Interviewer: The target is a PTS EIIB type-4 domain-containing protein, with this sequence: MSVKMVRIDDRLIHGQIVAAWAKSLSIKRIWIVDDVVSKDVFITNVMKMVAPPDTELVITGTDQILKLVKEYDESDKNTLILVKYPMVAKQLFDAGLQHRELNVGGMGANAERKKLFKNISASEEEKKTLKEMQESGVKVYFQVTPNDRQTMYEEGKTC

The starting design is a 90-residue minibinder: SRLITNEEARELRAEYRRIMEQARNGELIPNPTEEQRRQLRRILRDRRFYSAFLLEQAVEFAEELRELGMSDEDAFEHVKEFVREAEALL

Modelled complex:
């Protein structure tokens, strides 16, 4: 399977953290799925200008999920998928992504969110979405860097 | 309308360049030990780590220029110069 990680991070590219995972997993493609960022031509041009030379950077909206999940699951190019929100991750898994794990890396606090784990927060709707993915067989876990211990998401125990 | 001048954008670019120099020199951690500084330098000499950090800083610089009222065309030229300067630090 060429998809090696699906990671939620509300900053998308958290530089040193993403680089550590990309090195650890021998990543050759980073796929960012975000309906706002993908429509921002200015920012996408900046990202493409700075993309690491041996890593393909792909930035799309959710409308490409069905097509690219099929394509990338059959590829031999190791892929890291980055999203900001649990609902976008759910769309990837609902589209039949063969990789059935979700790394919850960065979800910062806001008025609607409550603590899940350390500095990671989620709203009630986001927790429901995480639970739905677990019920469909997705392993949902917390691990910020490759050297950190992996902690499983358990409803009711991380807040 | 435009709120930031090209001179002001160049000053902001110098601030982002200093961040990249600090990263290369292992100085992003407050009061680092000599061993921490050496380890950070070794990590950030890796092109993948440096490129990922540069990508993050380039996006932040670009967004700040836009927030300060610079047109996309002018901001992109400043970001191109920032990236060129940061890559020269390798």
């Amino acid at each position: 399977m060429s998809v090696k990680m699906v990671r939620i991070d509300d900053r998308l590219i958290h530089g040193q953290i993403v680089a550590a995972w990309a090195k650890s997993l021998s990543i050759k493609r980073i796929w960012i799925v975000d309906d706002v960022v993908s429509k921002d031509v200015f920012i996408t041009n900046v990202m493409k200008m700075v993309a690491p030379p041996d890593t393909e950077l792909v930035i799309t909206g959710t409308d490409q999920i069905l097509k690219l999940v099929k394509e990338y699951d059959e590829s031999d190019k190791n892929t890291l998928i980055l999203v900001k929100y649990p609902m976008v991750a759910k769309q990837l898994f609902d589209a039949g992504l063969q990789h059935r794990e979700l790394n919850v890396g960065g979800m910062g606090a806001n008025a609607e969110r409550k603590k899940l784990f350390k500095n990671i927060s989620a709203s009630e709707e986001e927790k429901k979405t995480l639970k739905e993915m677990q019920e469909s067989g997705v392993k949902v876990y917390f691990q910020v860097t490759p050297n950190d211990r992996q902690t499983m998401y358990e409803e009711g125990k991380t807040c | 309308s435009r709120l930031i001048t090209n001179e002001e954008a160049r000053e902001l670019r110098a601030e982002y360049r200093r961040i990249m120099e600090q990263a290369r020199n292992g100085e992003l951690i407050p009061n680092p030990t000599e061993e921490q500084r050496r380890q950070l330098r070794r990590i950030l000499r890796d092109r993948r780590f440096y490129s990922a950090f540069l990508l993050e800083q380039a996006v932040e610089f670009a967004e700040e220029l836009r927030e300060l009222g610079m047109s996309d065309e002018d901001a992109f030229e400043h970001v191109k110069e920032f990236v060129r300067e940061a890559e020269a630090l390798l």

Where do they meet?

Designer: Mostly along the binder's third and fourth helices. They cover a hydrophobic patch that includes target Phe42, Ile43, Val46, Met47, Met49 and Val50, and the third also lies against target Gly15, Ala19 and Ala20. Target Arg11, Lys23 and Asp40 form salt bridges with the binder. All the structures are modeled, and every effect on binding is an estimate that no experiment has tested.

Interviewer: I need a binder at least as good as the start. Does Phe49→Val clear that bar?

Designer: Yes, it is predicted to match it. In the third helix, Phe49 rests against target Ala19, Ala20 and Lys23. The smaller valine keeps only Ala19, so the ring's extra reach seems dispensable here. With nothing gained, phenylalanine stays.

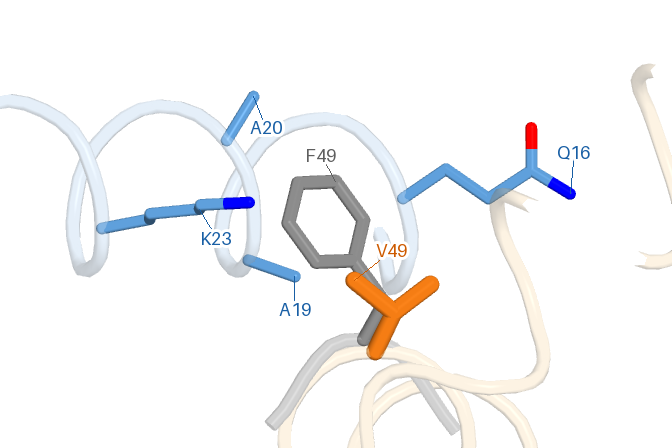
Phe49→Val, with the old side chain in gray, the new one in orange, and target Gln16, Ala19, Ala20 and Lys23 in blue. These views use one predicted model apiece and draw its polar contacts as dashes; only those that persist from model to model count as bonds in the text.

Interviewer: Is Ala62→Ser something I'd regret ordering?

Designer: Probably; predicted binding gets worse. Ala62, in the third helix, sits against target Phe42 and Val46, and serine keeps only Phe42. Its hydroxyl may be poorly suited to such nonpolar surroundings, so alanine stays.

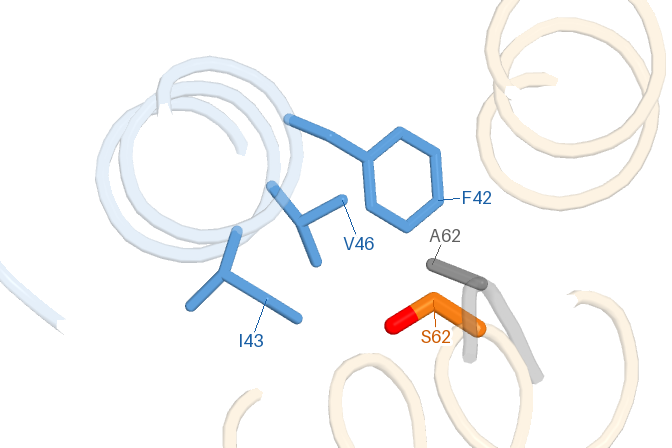
Ala62→Ser beside target Phe42, Ile43 and Val46.

Interviewer: Should Ala62→Leu be considered a gain-of-binding mutation?

Designer: No, it loses a great deal of predicted binding and is dropped. The variant cannot be placed reliably on the target, so its contacts are unknown. Leucine may simply be too big for alanine's place beside target Phe42 and Val46.

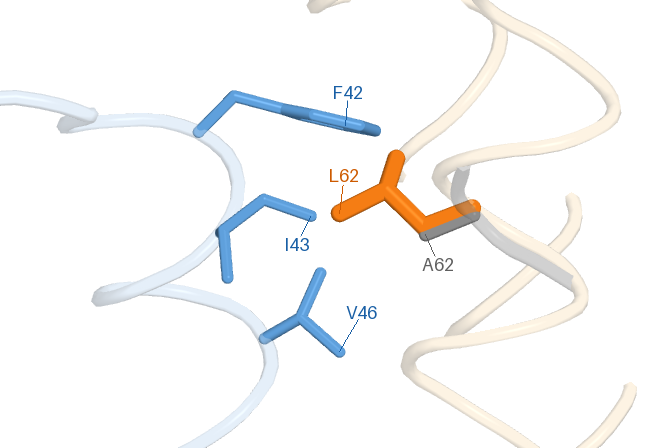
Ala62→Leu laid onto the earlier design's pose, with target Phe42, Ile43 and Val46.

Interviewer: How would you characterize the outcome of Glu63→Tyr?

Designer: Improved binding, by the prediction. Both side chains reach from the third helix to target Ile43, but an aromatic ring plausibly suits that hydrophobic partner better than a carboxylate does. Although binder Val79 loses its contact with target Met49, this becomes the best design so far.

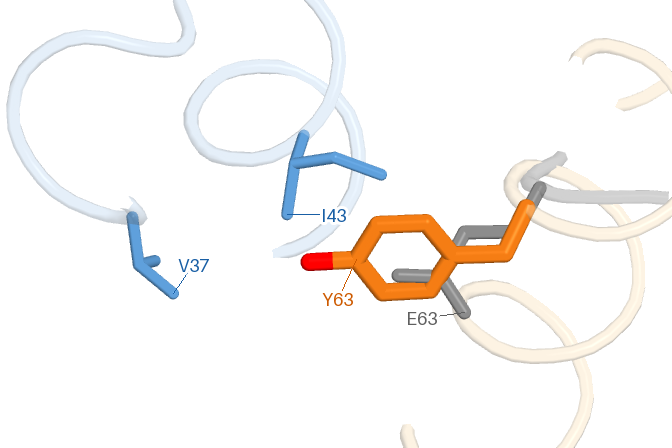
Glu63→Tyr near target Val37 and Ile43.

Interviewer: With Tyr63 in place, does Phe49→Val leave binding intact?

Designer: Yes, modeled binding is essentially untouched. Valine again keeps target Ala19 and gives up Ala20 and Lys23, while binder Ala52 picks up a contact with target Ala19. The mutation is not carried forward.

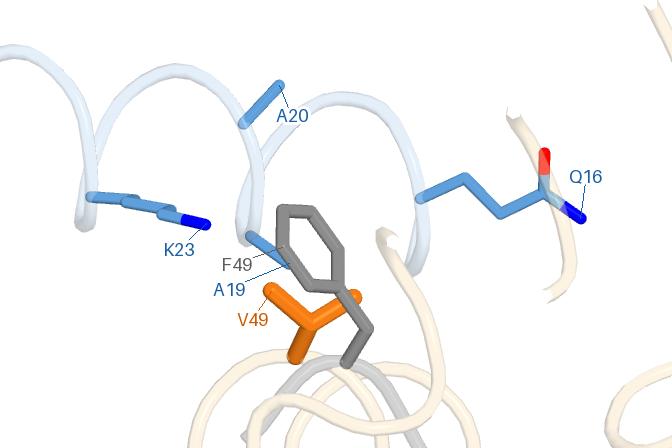
Phe49→Val with target Gln16, Ala19, Ala20 and Lys23.

Interviewer: Does Arg48→Leu measure up to the best design so far?

Designer: Yes, and it is predicted to surpass it. In that design, Arg48, early in the third helix, only grazes target Ala19, Lys23 and Pro53. Leucine settles against target Ala22, Lys23 and Pro52, and binder Ala52 gains contact with target Ala19. A compact hydrophobic group probably fits this surface better, and it removes a positive charge near the lysine. Leu48 is kept alongside Tyr63.

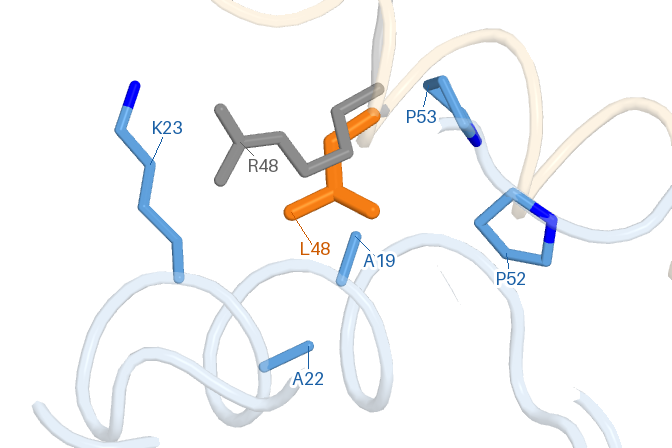
Arg48→Leu among target Ala19, Ala22, Lys23, Pro52 and Pro53.

Interviewer: Would I regret ordering Val79→Leu?

Designer: Not really; expected binding is about the same. Either residue touches target Val46 from the fourth helix, so the added carbon finds no new partner. Binder Ala52 also slips off target Ala19. Valine stays.

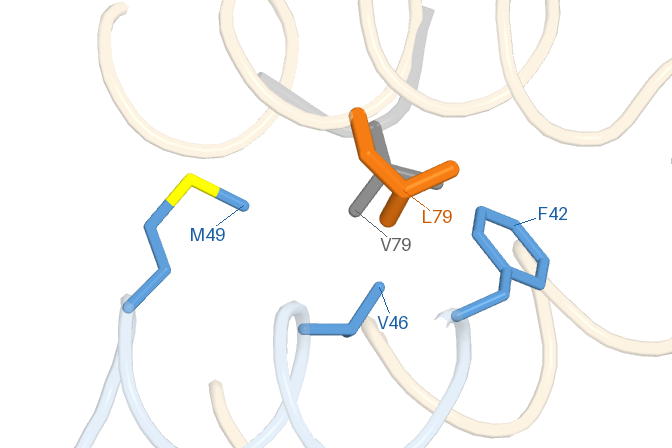
Val79→Leu facing target Phe42, Val46 and Met49.

Interviewer: Does Ile43→Val in the binder count as a gain?

Designer: No, it is computed to be neutral. This second-helix position just brushes target Gln16 with either side chain, which may be why trimming it matters little. Binder Ala52 again loses target Ala19, and isoleucine is retained.

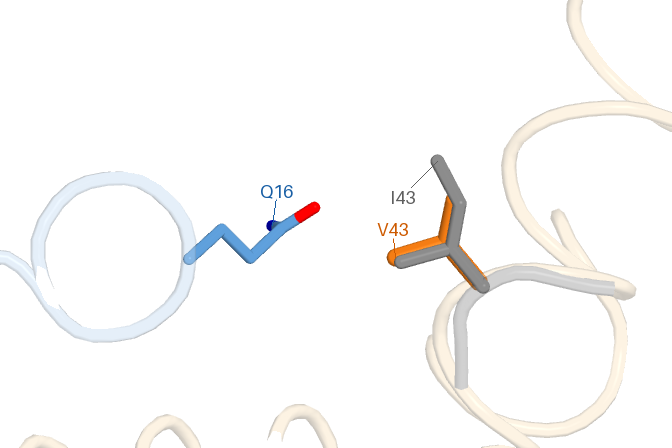
Binder Ile43→Val near target Gln16.

Interviewer: What is the outcome of Leu55→Met?

Designer: Essentially unchanged binding in the model. Leu55, in the middle of the third helix, nestles among target Ile13, Met47 and Val50. Methionine keeps those and also reaches Ala51. A flexible hydrophobic chain appears to be a fair substitute, but the added contact brings no clear benefit, so leucine stays.

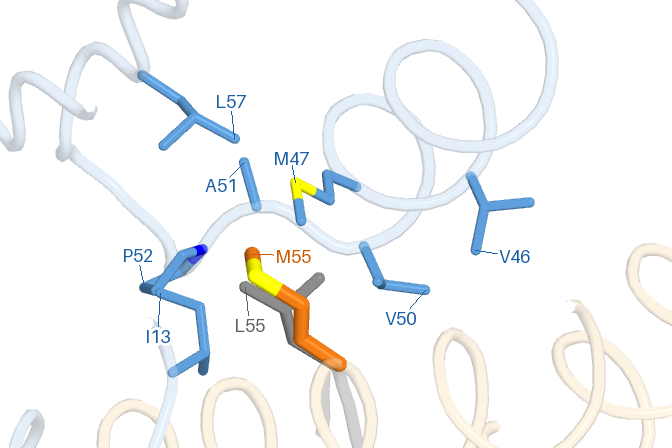
Leu55→Met among target Ile13, Met47, Val50, Ala51 and their neighbors.

Interviewer: Does Phe49→Leu leave binding intact?

Designer: No, it impairs predicted binding and is set aside. Leucine keeps target Ala19 and loses Ala20 and Lys23, just as valine does without penalty, so the contacts don't explain the difference. Side-chain shape could matter, as could having Leu48 next door in the binder this round.

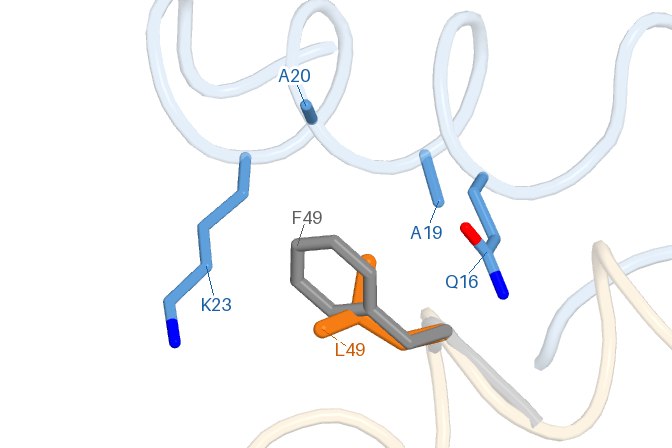
Phe49→Leu beside target Gln16, Ala19, Ala20 and Lys23.

Interviewer: Is Lys80→Arg at least as good as the best design so far?

Designer: Yes, the prediction puts them level. Both residues lie against target Met49 from the fourth helix. Each offers a long chain with a positive tip, which likely makes them interchangeable here. Lysine remains.

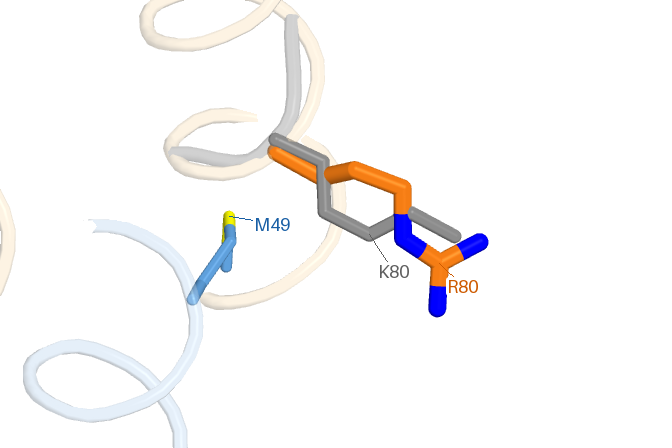
Lys80→Arg next to target Met49.

Interviewer: Binding-wise, would I be sorry to order Asp72→Phe?

Designer: Probably; predicted binding gets far worse. Asp72, in the fourth helix, touches target Phe42 and lies near the like-charged Asp40. Phenylalanine removes that apparent repulsion and still touches Phe42, though binder Ala52 loses target Ala19. That loss also occurs in neutral rounds, so the contacts don't account for such a drop. Aspartate stays.

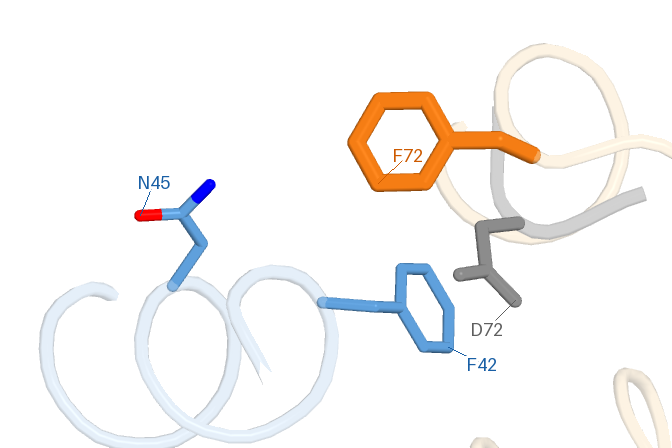
Asp72→Phe with target Phe42 and Asn45.

Interviewer: Is Val79→Phe a gain-of-binding mutation?

Designer: No, it is predicted to lose binding heavily. Valine touches target Val46, whereas the ring reaches Val46, Met49 and Val50. More contact need not mean a better fit. Since leucine is tolerated here, my inference is that the rigid ring is too bulky for the helices to sit comfortably together. Valine is kept.

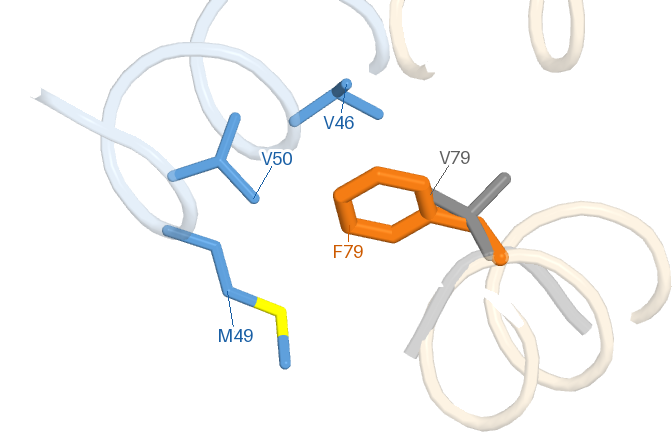
Val79→Phe facing target Val46, Met49 and Val50.

Interviewer: Characterize the outcome of Leu44→Tyr.

Designer: Improved predicted binding. Leu44, in the second helix, leans on target Gln16, and tyrosine makes a hydrogen bond to it instead. Giving that polar residue a polar partner may explain the gain, which comes even as binder Leu48 loses target Pro52 and binder Phe49 loses target Lys23. Tyr44 joins Leu48 and Tyr63 in the best design so far.

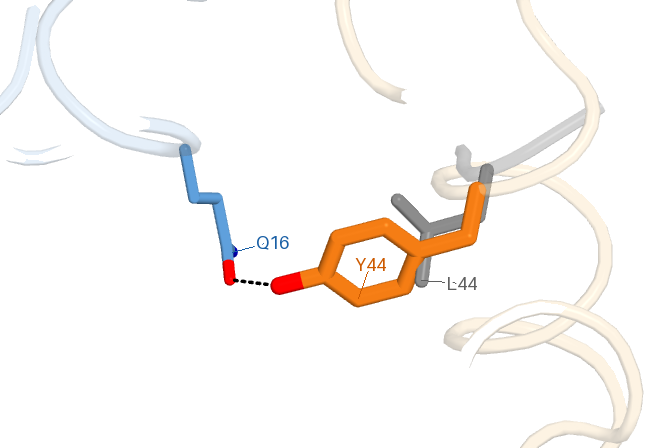
Leu44→Tyr beside target Gln16.

Interviewer: Does binding stay intact with Asp72→Leu?

Designer: No, it is predicted to be severely impaired, and the mutation is dropped. There is no trustworthy bound arrangement to compare with aspartate's contact on target Phe42. Both hydrophobic replacements fare badly, which suggests that aspartate's polarity or small size matters, perhaps to the binder's own helix.

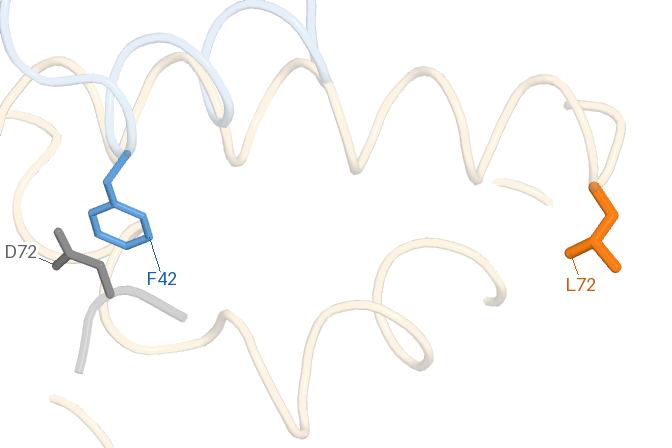
Asp72→Leu laid onto the earlier design's pose, with target Phe42.

Interviewer: Does Phe76→Tyr clear the bar set by the best design so far?

Designer: Yes, it matches it in modeled binding. From the fourth helix, either ring covers target Phe42, Asn45, Val46 and Met49. The ring seems to do the work, with the hydroxyl adding little, so phenylalanine stays.

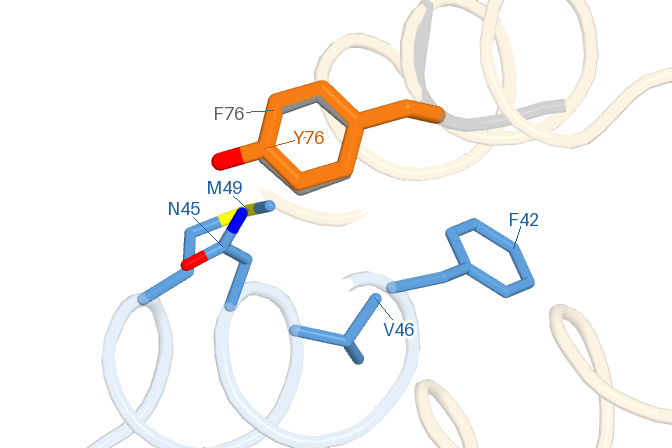
Phe76→Tyr against target Phe42, Asn45, Val46 and Met49.

Interviewer: Is Ala52→His an order I'd regret?

Designer: Not really; computed binding hardly moves. Ala52, in the third helix, sits on target Gly15 and Ala19. Histidine adds target Val18 and Pro52, while binder Leu48 loses target Ala22. The gains and the loss may offset each other, and alanine is retained.

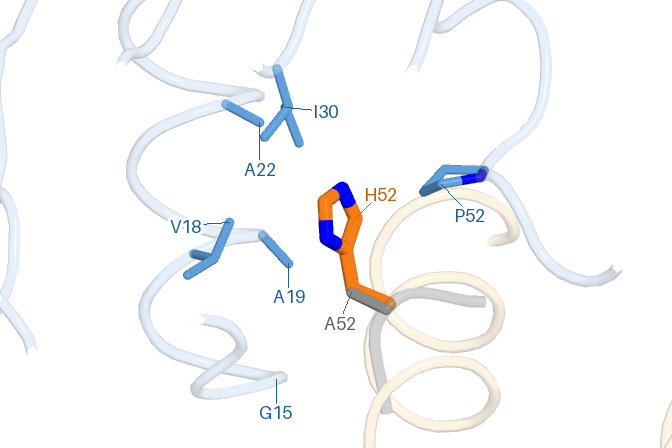
Ala52→His among target Gly15, Val18, Ala19, Ala22, Ile30 and Pro52.

Interviewer: Should Leu55→Tyr be considered a gain?

Designer: No, predicted binding falls sharply, so leucine stays. Tyrosine keeps target Ile13, Met47 and Val50, but the surrounding contacts shift. Binder Ala58 gains target Val50 and binder Ala62 gains target Val46, while binder Leu54 loses target Val50 and binder Val83 loses target Met49. A spot that accepts leucine or methionine may struggle to house a rigid ring with a polar tip.

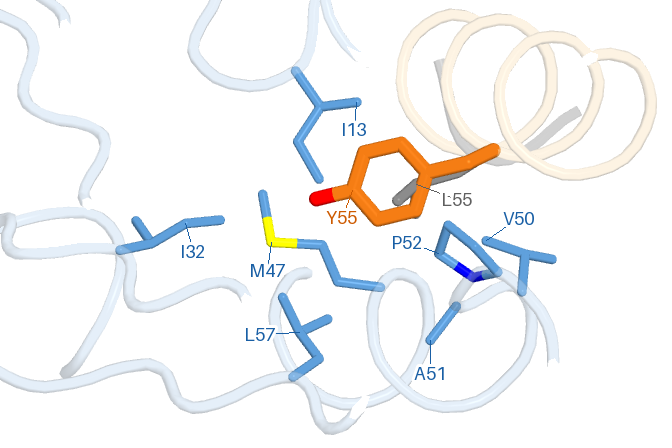
Leu55→Tyr among target Ile13, Met47, Val50 and their neighbors.

Interviewer: Which design is best overall?

Designer: The one combining Leu44→Tyr, Arg48→Leu and Glu63→Tyr, which is predicted to bind far better than the start. Its sequence is: SRLITNEEARELRAEYRRIMEQARNGELIPNPTEEQRRQLRRIYRDRLFYSAFLLEQAVEFAYELRELGMSDEDAFEHVKEFVREAEALL

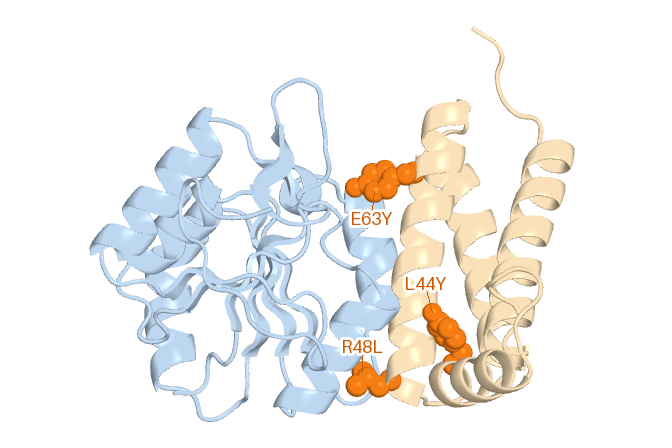
The whole final complex, with the target in pale blue, the binder in pale orange, and the side chains that differ from the start as orange spheres.

Interviewer: What does this target want from a binder?

Designer: The predictions favor a closely fitted hydrophobic center. On the binder, that means leucine or methionine at 55, alanine at 62, an aromatic ring at 76, and valine or leucine at 79. Around it, they favor tyrosine at 63 against target Ile43, leucine at 48 against target Ala19, Ala22 and Lys23, and tyrosine at 44 to hydrogen-bond with target Gln16. Binder Asp46, Glu56 and Arg66 form modeled salt bridges with target Lys23, Arg11 and Asp40, respectively, though no round tests their worth.

Interviewer: And what should I avoid?

Designer: The predictions argue against aromatic bulk at binder positions 55 and 79, serine or leucine at 62, and hydrophobic replacements for Asp72. At 49 they disfavor leucine, although valine is tolerated in the earlier designs. Overall, they favor matching the chemistry at the edges of the site while leaving its center uncrowded.